# Fitting a helical minibinder to a VRR-NUC domain

A binder that covers both oily and polar surface has to shield hydrophobic side chains from water without stranding charges or hydrogen-bonding groups. This site, on a VRR-NUC domain-containing protein from Micrococcaceae, posed that problem with aromatic and aliphatic residues on strands beside a polar loop.

Target sequence: MNSGRQFVSASDARQSQAAQWTEAQFQSLVIDLARRLGWRCYHTHDSRRSVPGFPDLVLVHADHGLMFRELKRANGGRVTPQQHEWLDALTNAGQNAAIWKPQHYLDGTILKELTGKKA

Starting binder, 83 residues: QEERERRNAEAIGFIWQLLAKFASKIGDPVKVALKAFRVVEKIERGELDDAFYERIERLYEASLEGGDEELRDEFIELLEEAA

The two are predicted to dock like this:
């Protein structure tokens, strides 16, 4: 009797775990990666005084440029109206502003953007 | 201590908002952003005086009424002086 094999790929297991990352866990992973690649990073906080909707991260690299990034966990990653307004304003002004989610960490999107690689 | 942390967080927030507001009007926004990071480090180390905090706050408040080239230039100059 030849039974079918069931297995979960390493990629599937990582994606399932990443879906459960807290925002703080995701932020730490992103900041650690960016700093290892030579970026200066500032995580903006709204706990004491905040600008509604301003992006979570400001990142700069002498060779790769200036970025603004909103970080969203996999579940509950709804972008608020104020966040949309800031991202739109920055993008319309020609700045590199976007949203990062855990899937982008796992599939290499964040790494690709941080290294300036193009196809 | 808590008051210093609040004042520092506020000033840092003003820096990032002003950078974001003027980024499209700055010839070398990467260079200015790097200076902004150095100023933020100085704020966290307590190396800036009351005059800096008053000036960055005034720039932020003026930017709410309408940003222009003079305000952008004053912002860049403040970062240059403080860095």
């Amino acid at each position: 009797m030849n039974s079918g094999r069931q297995f979960v790929s390493a990629s599937d297991a990582r994606q399932s775990q990443a879906a459960q990352w807290t925002e703080a866990q995701f932020q730490s992973l992103v900041i650690d990666l960016a700093r290892r690649l030579g970026w200066r990073c500032y995580h903006t906080h709204d706990s004491r005084r905040s600008v509604p909707g301003f992006p979570d991260l400001v990142l700069v690299h002498a060779d790769h440029g200036l970025m603004f990034r909103e970080l969203k966990r996999a579940n509950g990653g709804r972008v608020t109206p104020q966040q949309h307004e800031w991202l739109d304003a920055l993008t319309n002004a020609g700045q590199n502003a976007a949203i990062w989610k855990p899937q982008h960490y796992l599939d290499g999107t964040i790494l690709k953007e941080l290294t300036g690689k193009k196809a | 201590q808590e008051e210093r942390e609040r004042r520092n967080a506020e000033a840092i927030g003003f820096i990032w908002q002003l950078l974001a507001k003027f980024a499209s009007k700055i010839g070398d926004p990467v260079k200015v952003a790097l200076k902004a990071f150095r100023v933020v480090e100085k704020i966290e180390r307590g190396e800036l005086d009351d005059a800096f905090y008053e000036r960055i706050e005034r720039l932020y408040e003026a930017s709410l009424e309408g940003g222009d080239e003079e305000l952008r230039d004053e912002f860049i100059e403040l970062l240059e002086e403080a860095a």

All structures and all effects of mutation were inferred from computer prediction, not measured. Each design was made from the best one so far, called the template, and compared with it.

## Design 1: A to Q at position 23

The sequence containing A to Q at position 23 was predicted to bind much more loosely. In the binder's first helix, A23 had rested against target Q95. Glutamine yielded no reliable complex, perhaps because the longer side chain lacked room.

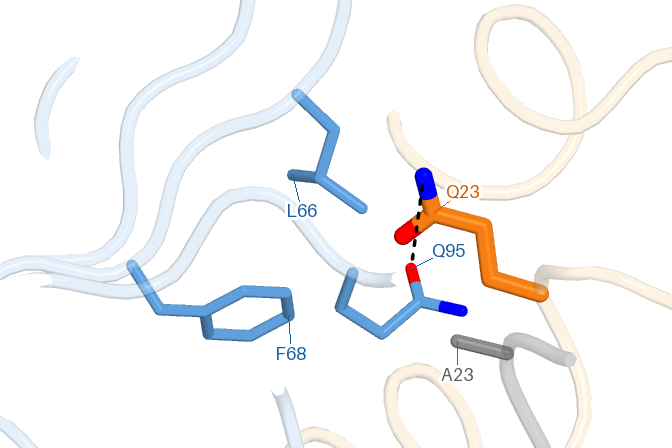
A to Q at position 23 near target L66, F68 and Q95, with the old side chain gray, the new one orange and target residues blue. These views use one predicted model apiece and draw its polar contacts as dashes; some don't hold up in repeat predictions, and the text doesn't count them.

## Design 2: E to R at position 44

With E to R at position 44, predicted binding weakened sharply. Binder E44, in the second helix, had only grazed target Y42. That slight contact did not explain why reversing the charge left the binder without a dependable placement.

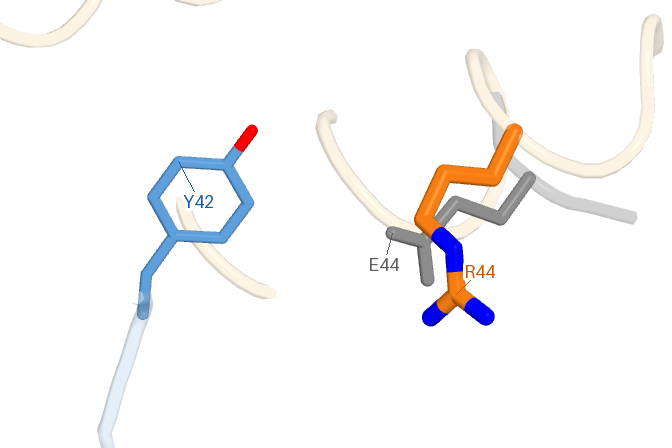
E to R at position 44 beside target Y42.

## Design 3: A to G at position 20

Relative to the template, A to G at position 20 made a poorer predicted binder. The methyl group of A20, in the binder's first helix, had packed against target F54 and F68, whereas glycine merely brushed target F68, L90, A93 and Q95.

Binder Q17 gained contact with target W86, and binder S24 traded packing on target A93 for a hydrogen bond to its backbone. These gains apparently did not offset the missing methyl group or glycine's weak preference for helices.

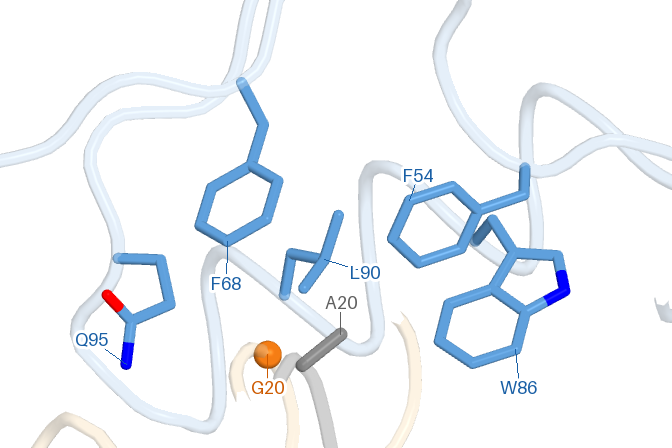
A to G at position 20 among target F54, F68, W86, L90 and Q95.

## Design 4: Q to M at position 17, V to F at position 40

Swapping in Q to M at position 17 and V to F at position 40 left a far weaker predicted binder. Binder Q17 had lain against target V51, and binder V40 against target Y42. No credible complex emerged, and the lost amide could not be separated from the added ring as the cause.

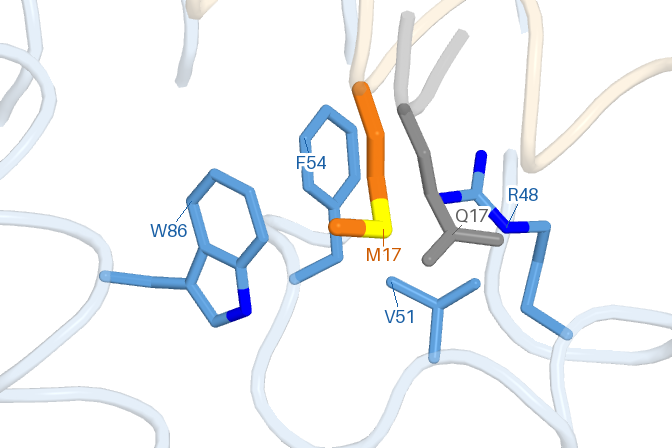
Q to M at position 17 near target R48, V51, F54 and W86.

## Design 5: R to Q at position 6, I to L at position 56

For R to Q at position 6 with I to L at position 56, the model expected binding to rise. Binder R6 had made no lasting target contact, while Q6 lightly touched target D46, S47 and R48. Position 56, in the binder's third helix, had no stable contact in either form. Binder Q17 also reached target W86.

Removing a positive charge near target R48 may have helped, as may leucine's preference for helices, but neither was tested alone. This design became the template.

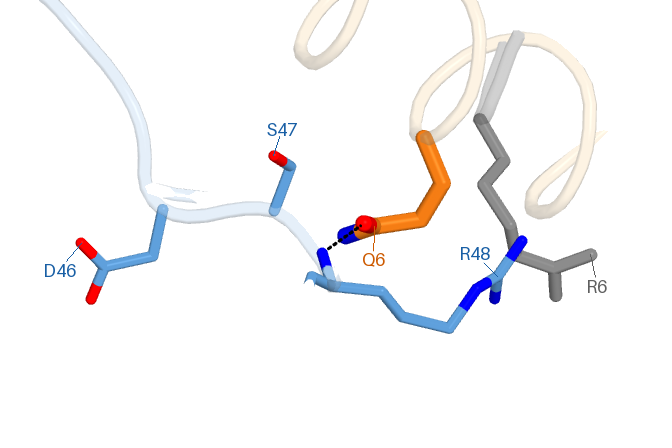
R to Q at position 6 beside target D46, S47 and R48.

## Design 6: A to R at position 23, V to A at position 30

The sequence carrying A to R at position 23 and V to A at position 30 bound far more loosely in the prediction, with no trustworthy docking. Binder A23 had met target Q95, and binder V30 had covered target V60, A62 and G65. Crowding at position 23 would agree with the glutamine result, although shrinking the valine could also have cost packing.

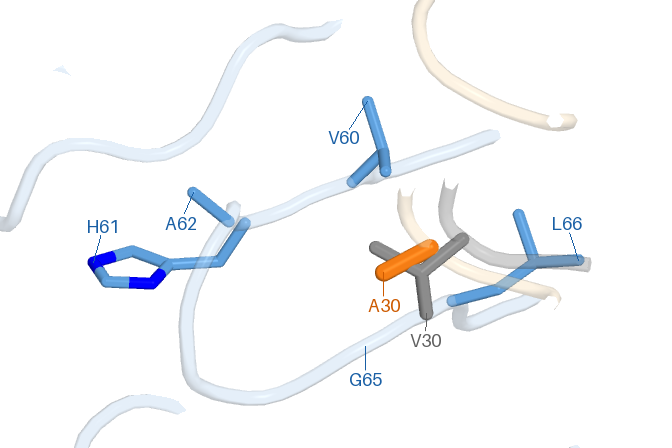
V to A at position 30 near target V60, A62, G65 and L66.

## Design 7: V to M at position 40, E to L at position 44

Once V to M at position 40 and E to L at position 44 were introduced, modelled binding loosened. Binder M40 still packed on target Y42, but L44 lost the glutamate's faint contact with that ring. Binder Q17, L19 and F37 also lost their contacts with target W86, L66 and V58, respectively. The pair seemed to disturb the wider fit.

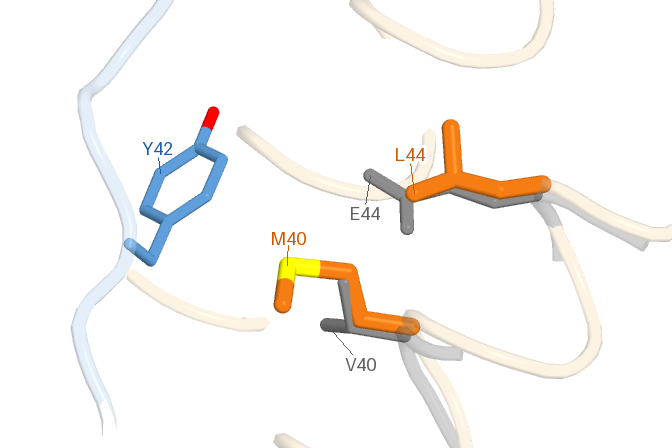
V to M at position 40 and E to L at position 44 beside target Y42.

## Design 8: A to D at position 33, E to A at position 61

Compared with the template, A to D at position 33 with E to A at position 61 gave a much poorer predicted binder and no convincing complex. Binder A33 had packed on target V60 and L66, an unfavorable setting for a carboxylate. Binder E61 had formed a salt bridge with target R49, which alanine cannot make. Either mutation could have been responsible.

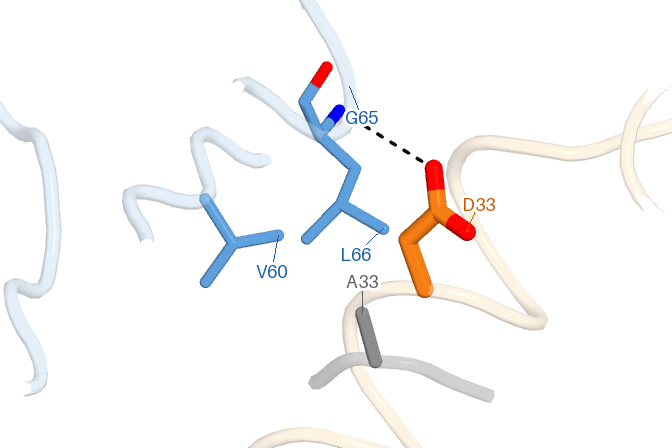
A to D at position 33 near target V60, G65 and L66.

## Design 9: S to Y at position 24, E to W at position 41

With S to Y at position 24 and E to W at position 41 swapped in, the binder ended up weaker in the model. In a binder loop, Y24 kept the serine's packing on target A93. W41 gave up the salt bridge to target R40 and found no lasting replacement. Binder A23 also parted from target Q95, and binder L34 from target A62. The lost bridge was a plausible cause, though not an isolated one.

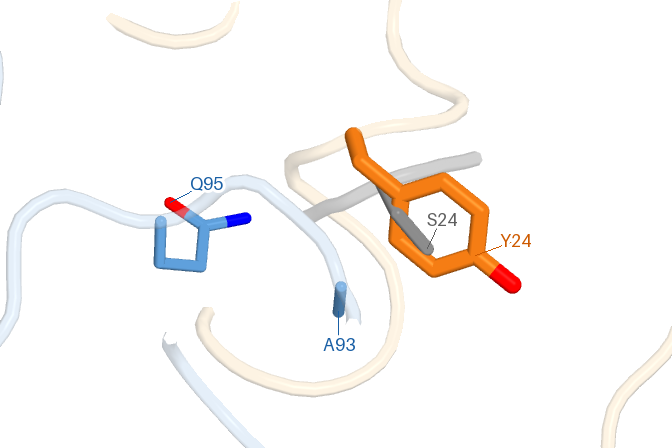
S to Y at position 24 beside target A93 and Q95.

## Design 10: E to L at position 41

For E to L at position 41 alone, binding was expected to fall steeply, and no reliable placement was found. Like tryptophan, leucine offered target R40 no counter-charge, which strengthened the case for an acid at this point on the binder's second helix.

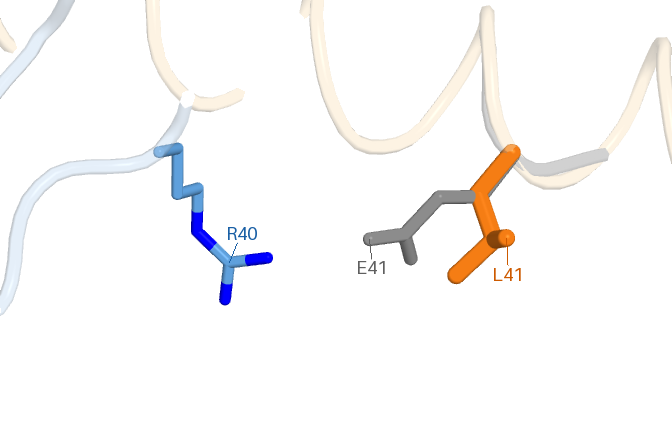
E to L at position 41 near target R40, with the variant laid onto the earlier design's pose.

## Design 11: F to V at position 37

The sequence containing F to V at position 37 was predicted to bind much less tightly. From the binder's second helix, F37 had spread across target R40, C41, Y42, V58 and V60. Valine reached only R40, and binder V30 lost target A62.

Binder Q17 and Y60 gained hydrogen bonds to the backbone of target V51, and Y60 packed on target S50, but these evidently could not replace the ring.

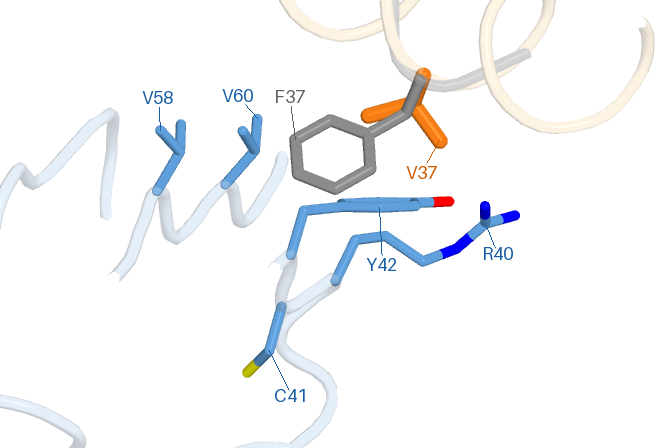
F to V at position 37 against target R40, C41, Y42, V58 and V60.

## Design 12: A to M at position 20

Once A to M at position 20 was introduced, predicted binding dropped sharply. Binder M20 kept the contacts with target F54 and F68 and added P55, W86 and L90. More contact therefore did not mean a better fit, possibly because methionine overfilled a space suited to a methyl group.

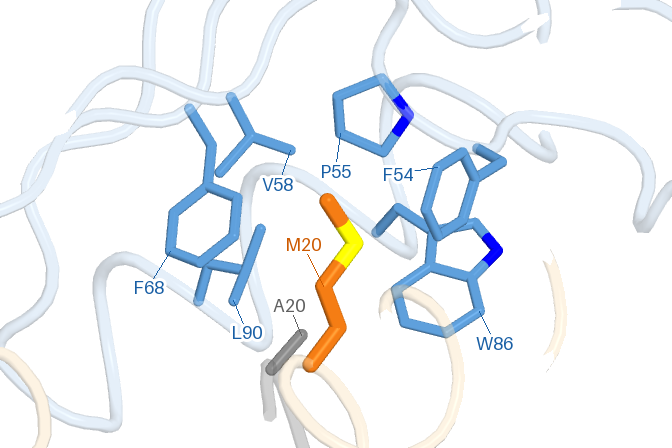
A to M at position 20 among target F54, P55, F68, W86 and L90.

## Design 13: F to L at position 37

Relative to the template, F to L at position 37 made a far poorer predicted binder, with no dependable complex. Together with the valine result, this suggested that hydrophobicity was insufficient, and that the target strands around Y42, V58 and V60 needed the reach and flat face of the ring.

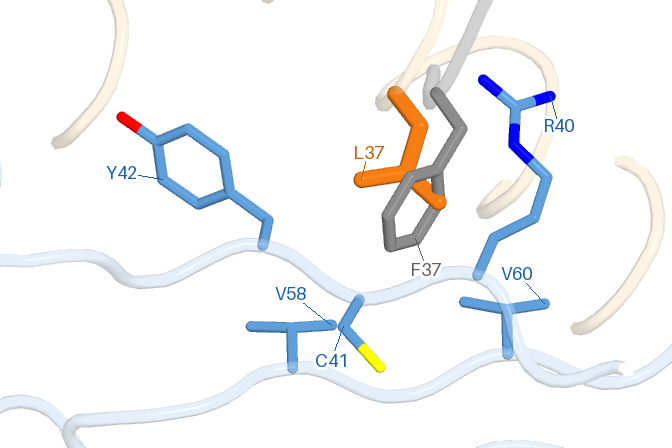
F to L at position 37 near target R40, C41, Y42, V58 and V60.

## Design 14: P to Y at position 29

Swapping in P to Y at position 29 produced a much weaker predicted binder that could not be placed reliably. Binder P29 had only skimmed target L66, so its contacts explained little. Proline may have shaped the start of the second helix, or tyrosine may have been too bulky.

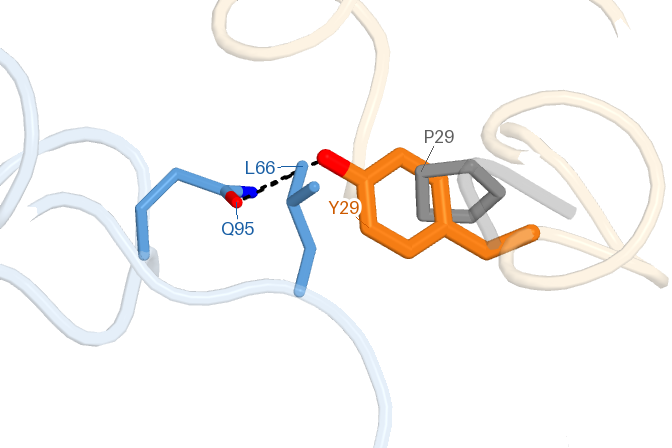
P to Y at position 29 near target L66 and Q95.

## Design 15: W to M at position 16

For W to M at position 16, the model expected stronger binding. Methionine in the binder's first helix packed on target Y42, F54 and V58, as tryptophan had. Meanwhile, binder Q17, L19 and V40 lost contact with target W86, L66 and Y42, respectively.

The contacts did not explain the gain, although a flexible chain may have fitted this hydrophobic patch more easily than a rigid indole. This design became the template.

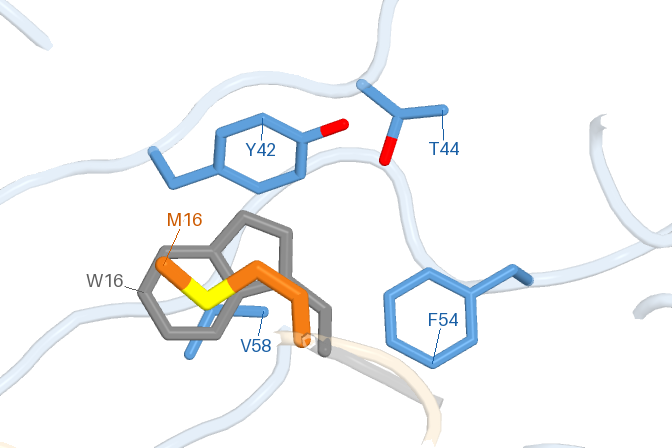
W to M at position 16 among target Y42, T44, F54 and V58.

## Design 16: A to K at position 20

The sequence with A to K at position 20 was computed to bind far more loosely. Binder K20 still packed on target F54 and F68 and hydrogen-bonded to the backbone of target P55. However, binder M16 lost target F54 and V58, and binder E10 lost its packing on target R49. As with methionine here, excess length probably disturbed the fit, now with a charge among aromatic rings as well.

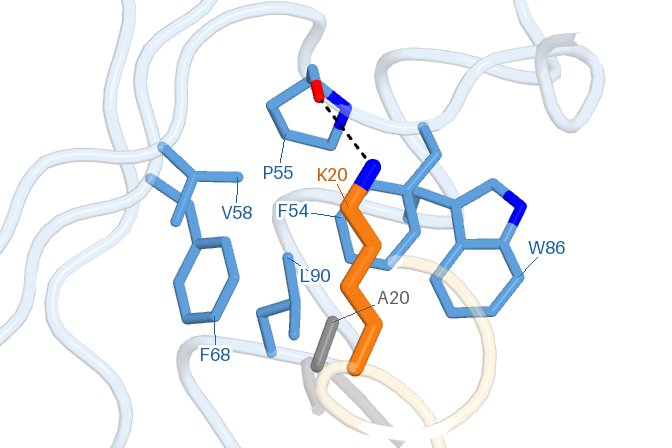
A to K at position 20 among target F54, P55, V58 and F68.

## Design 17: A to G at position 11, G to D at position 13

With A to G at position 11 and G to D at position 13 adopted, predicted binding tightened. Binder position 11 had no stable target contact before or after. Binder G13 had only grazed target Y42, but D13 hydrogen-bonded to the backbone of target H45, D46 and S47, made a further hydrogen bond to S47 and packed on H45. Nearby, binder A9, E10 and F14 gained packing on target H45, S47 and S50, respectively.

A carboxylate is well suited to accepting hydrogen bonds from a loop's backbone amides. The aspartate was thus the likelier contributor, although it was never tested alone. Both mutations were kept.

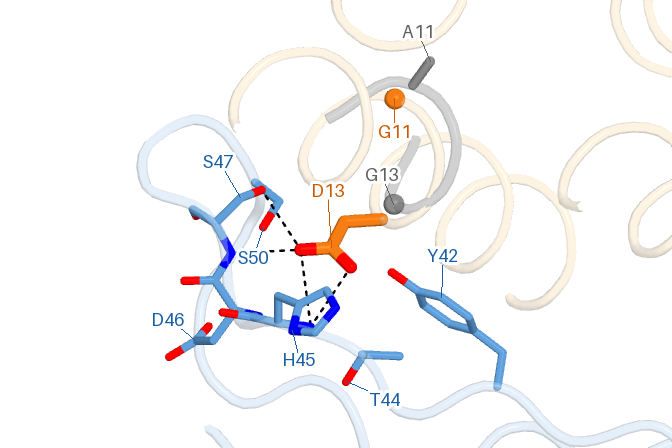
G to D at position 13 and A to G at position 11, with target Y42, H45, D46, S47 and S50.

## What the predictions favored at this site

Design 17 was the best overall, with a confidently modelled interface and far better predicted binding than the start. It carried Q6, G11, D13, M16 and L56.

Final binder: QEEREQRNAEGIDFIMQLLAKFASKIGDPVKVALKAFRVVEKIERGELDDAFYERLERLYEASLEGGDEELRDEFIELLEEAA

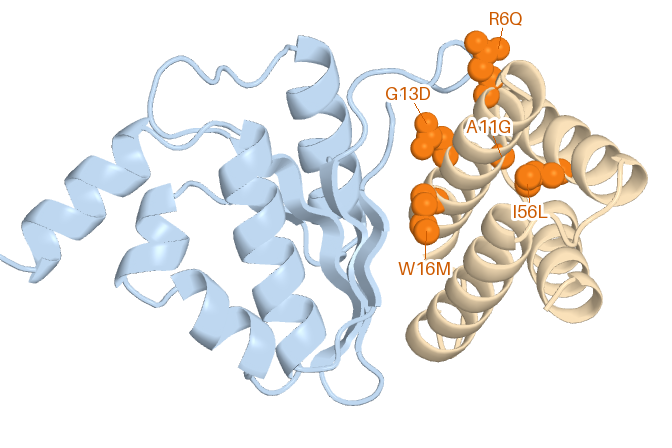
The final complex, with the target pale blue, the binder pale orange and side chains that differ from the start as orange spheres.

The predictions favored a hydrophobic center with closely matched shapes. Binder position 37 needed phenylalanine across the target strands, position 16 did better with methionine than tryptophan against target Y42, F54 and V58, and position 20 preferred alanine against target F54 and F68. Binder A23, V30, A33 and V40 completed the packing, though only position 23 was tested alone.

Around that center, the favored design placed acids by polar partners: binder D13 at the target's H45 to S47 loop, E41 at target R40, and E10, E57 and E61 at target R49. Binder Q17 and Y60 hydrogen-bonded to the backbone of target V51.

The predictions argued against longer side chains at binder positions 20 and 23, glycine at 20, aliphatic replacements for F37, loss of the acid at 41, tyrosine at 29 and arginine at 44. Extra contacts alone did not reliably improve predicted binding.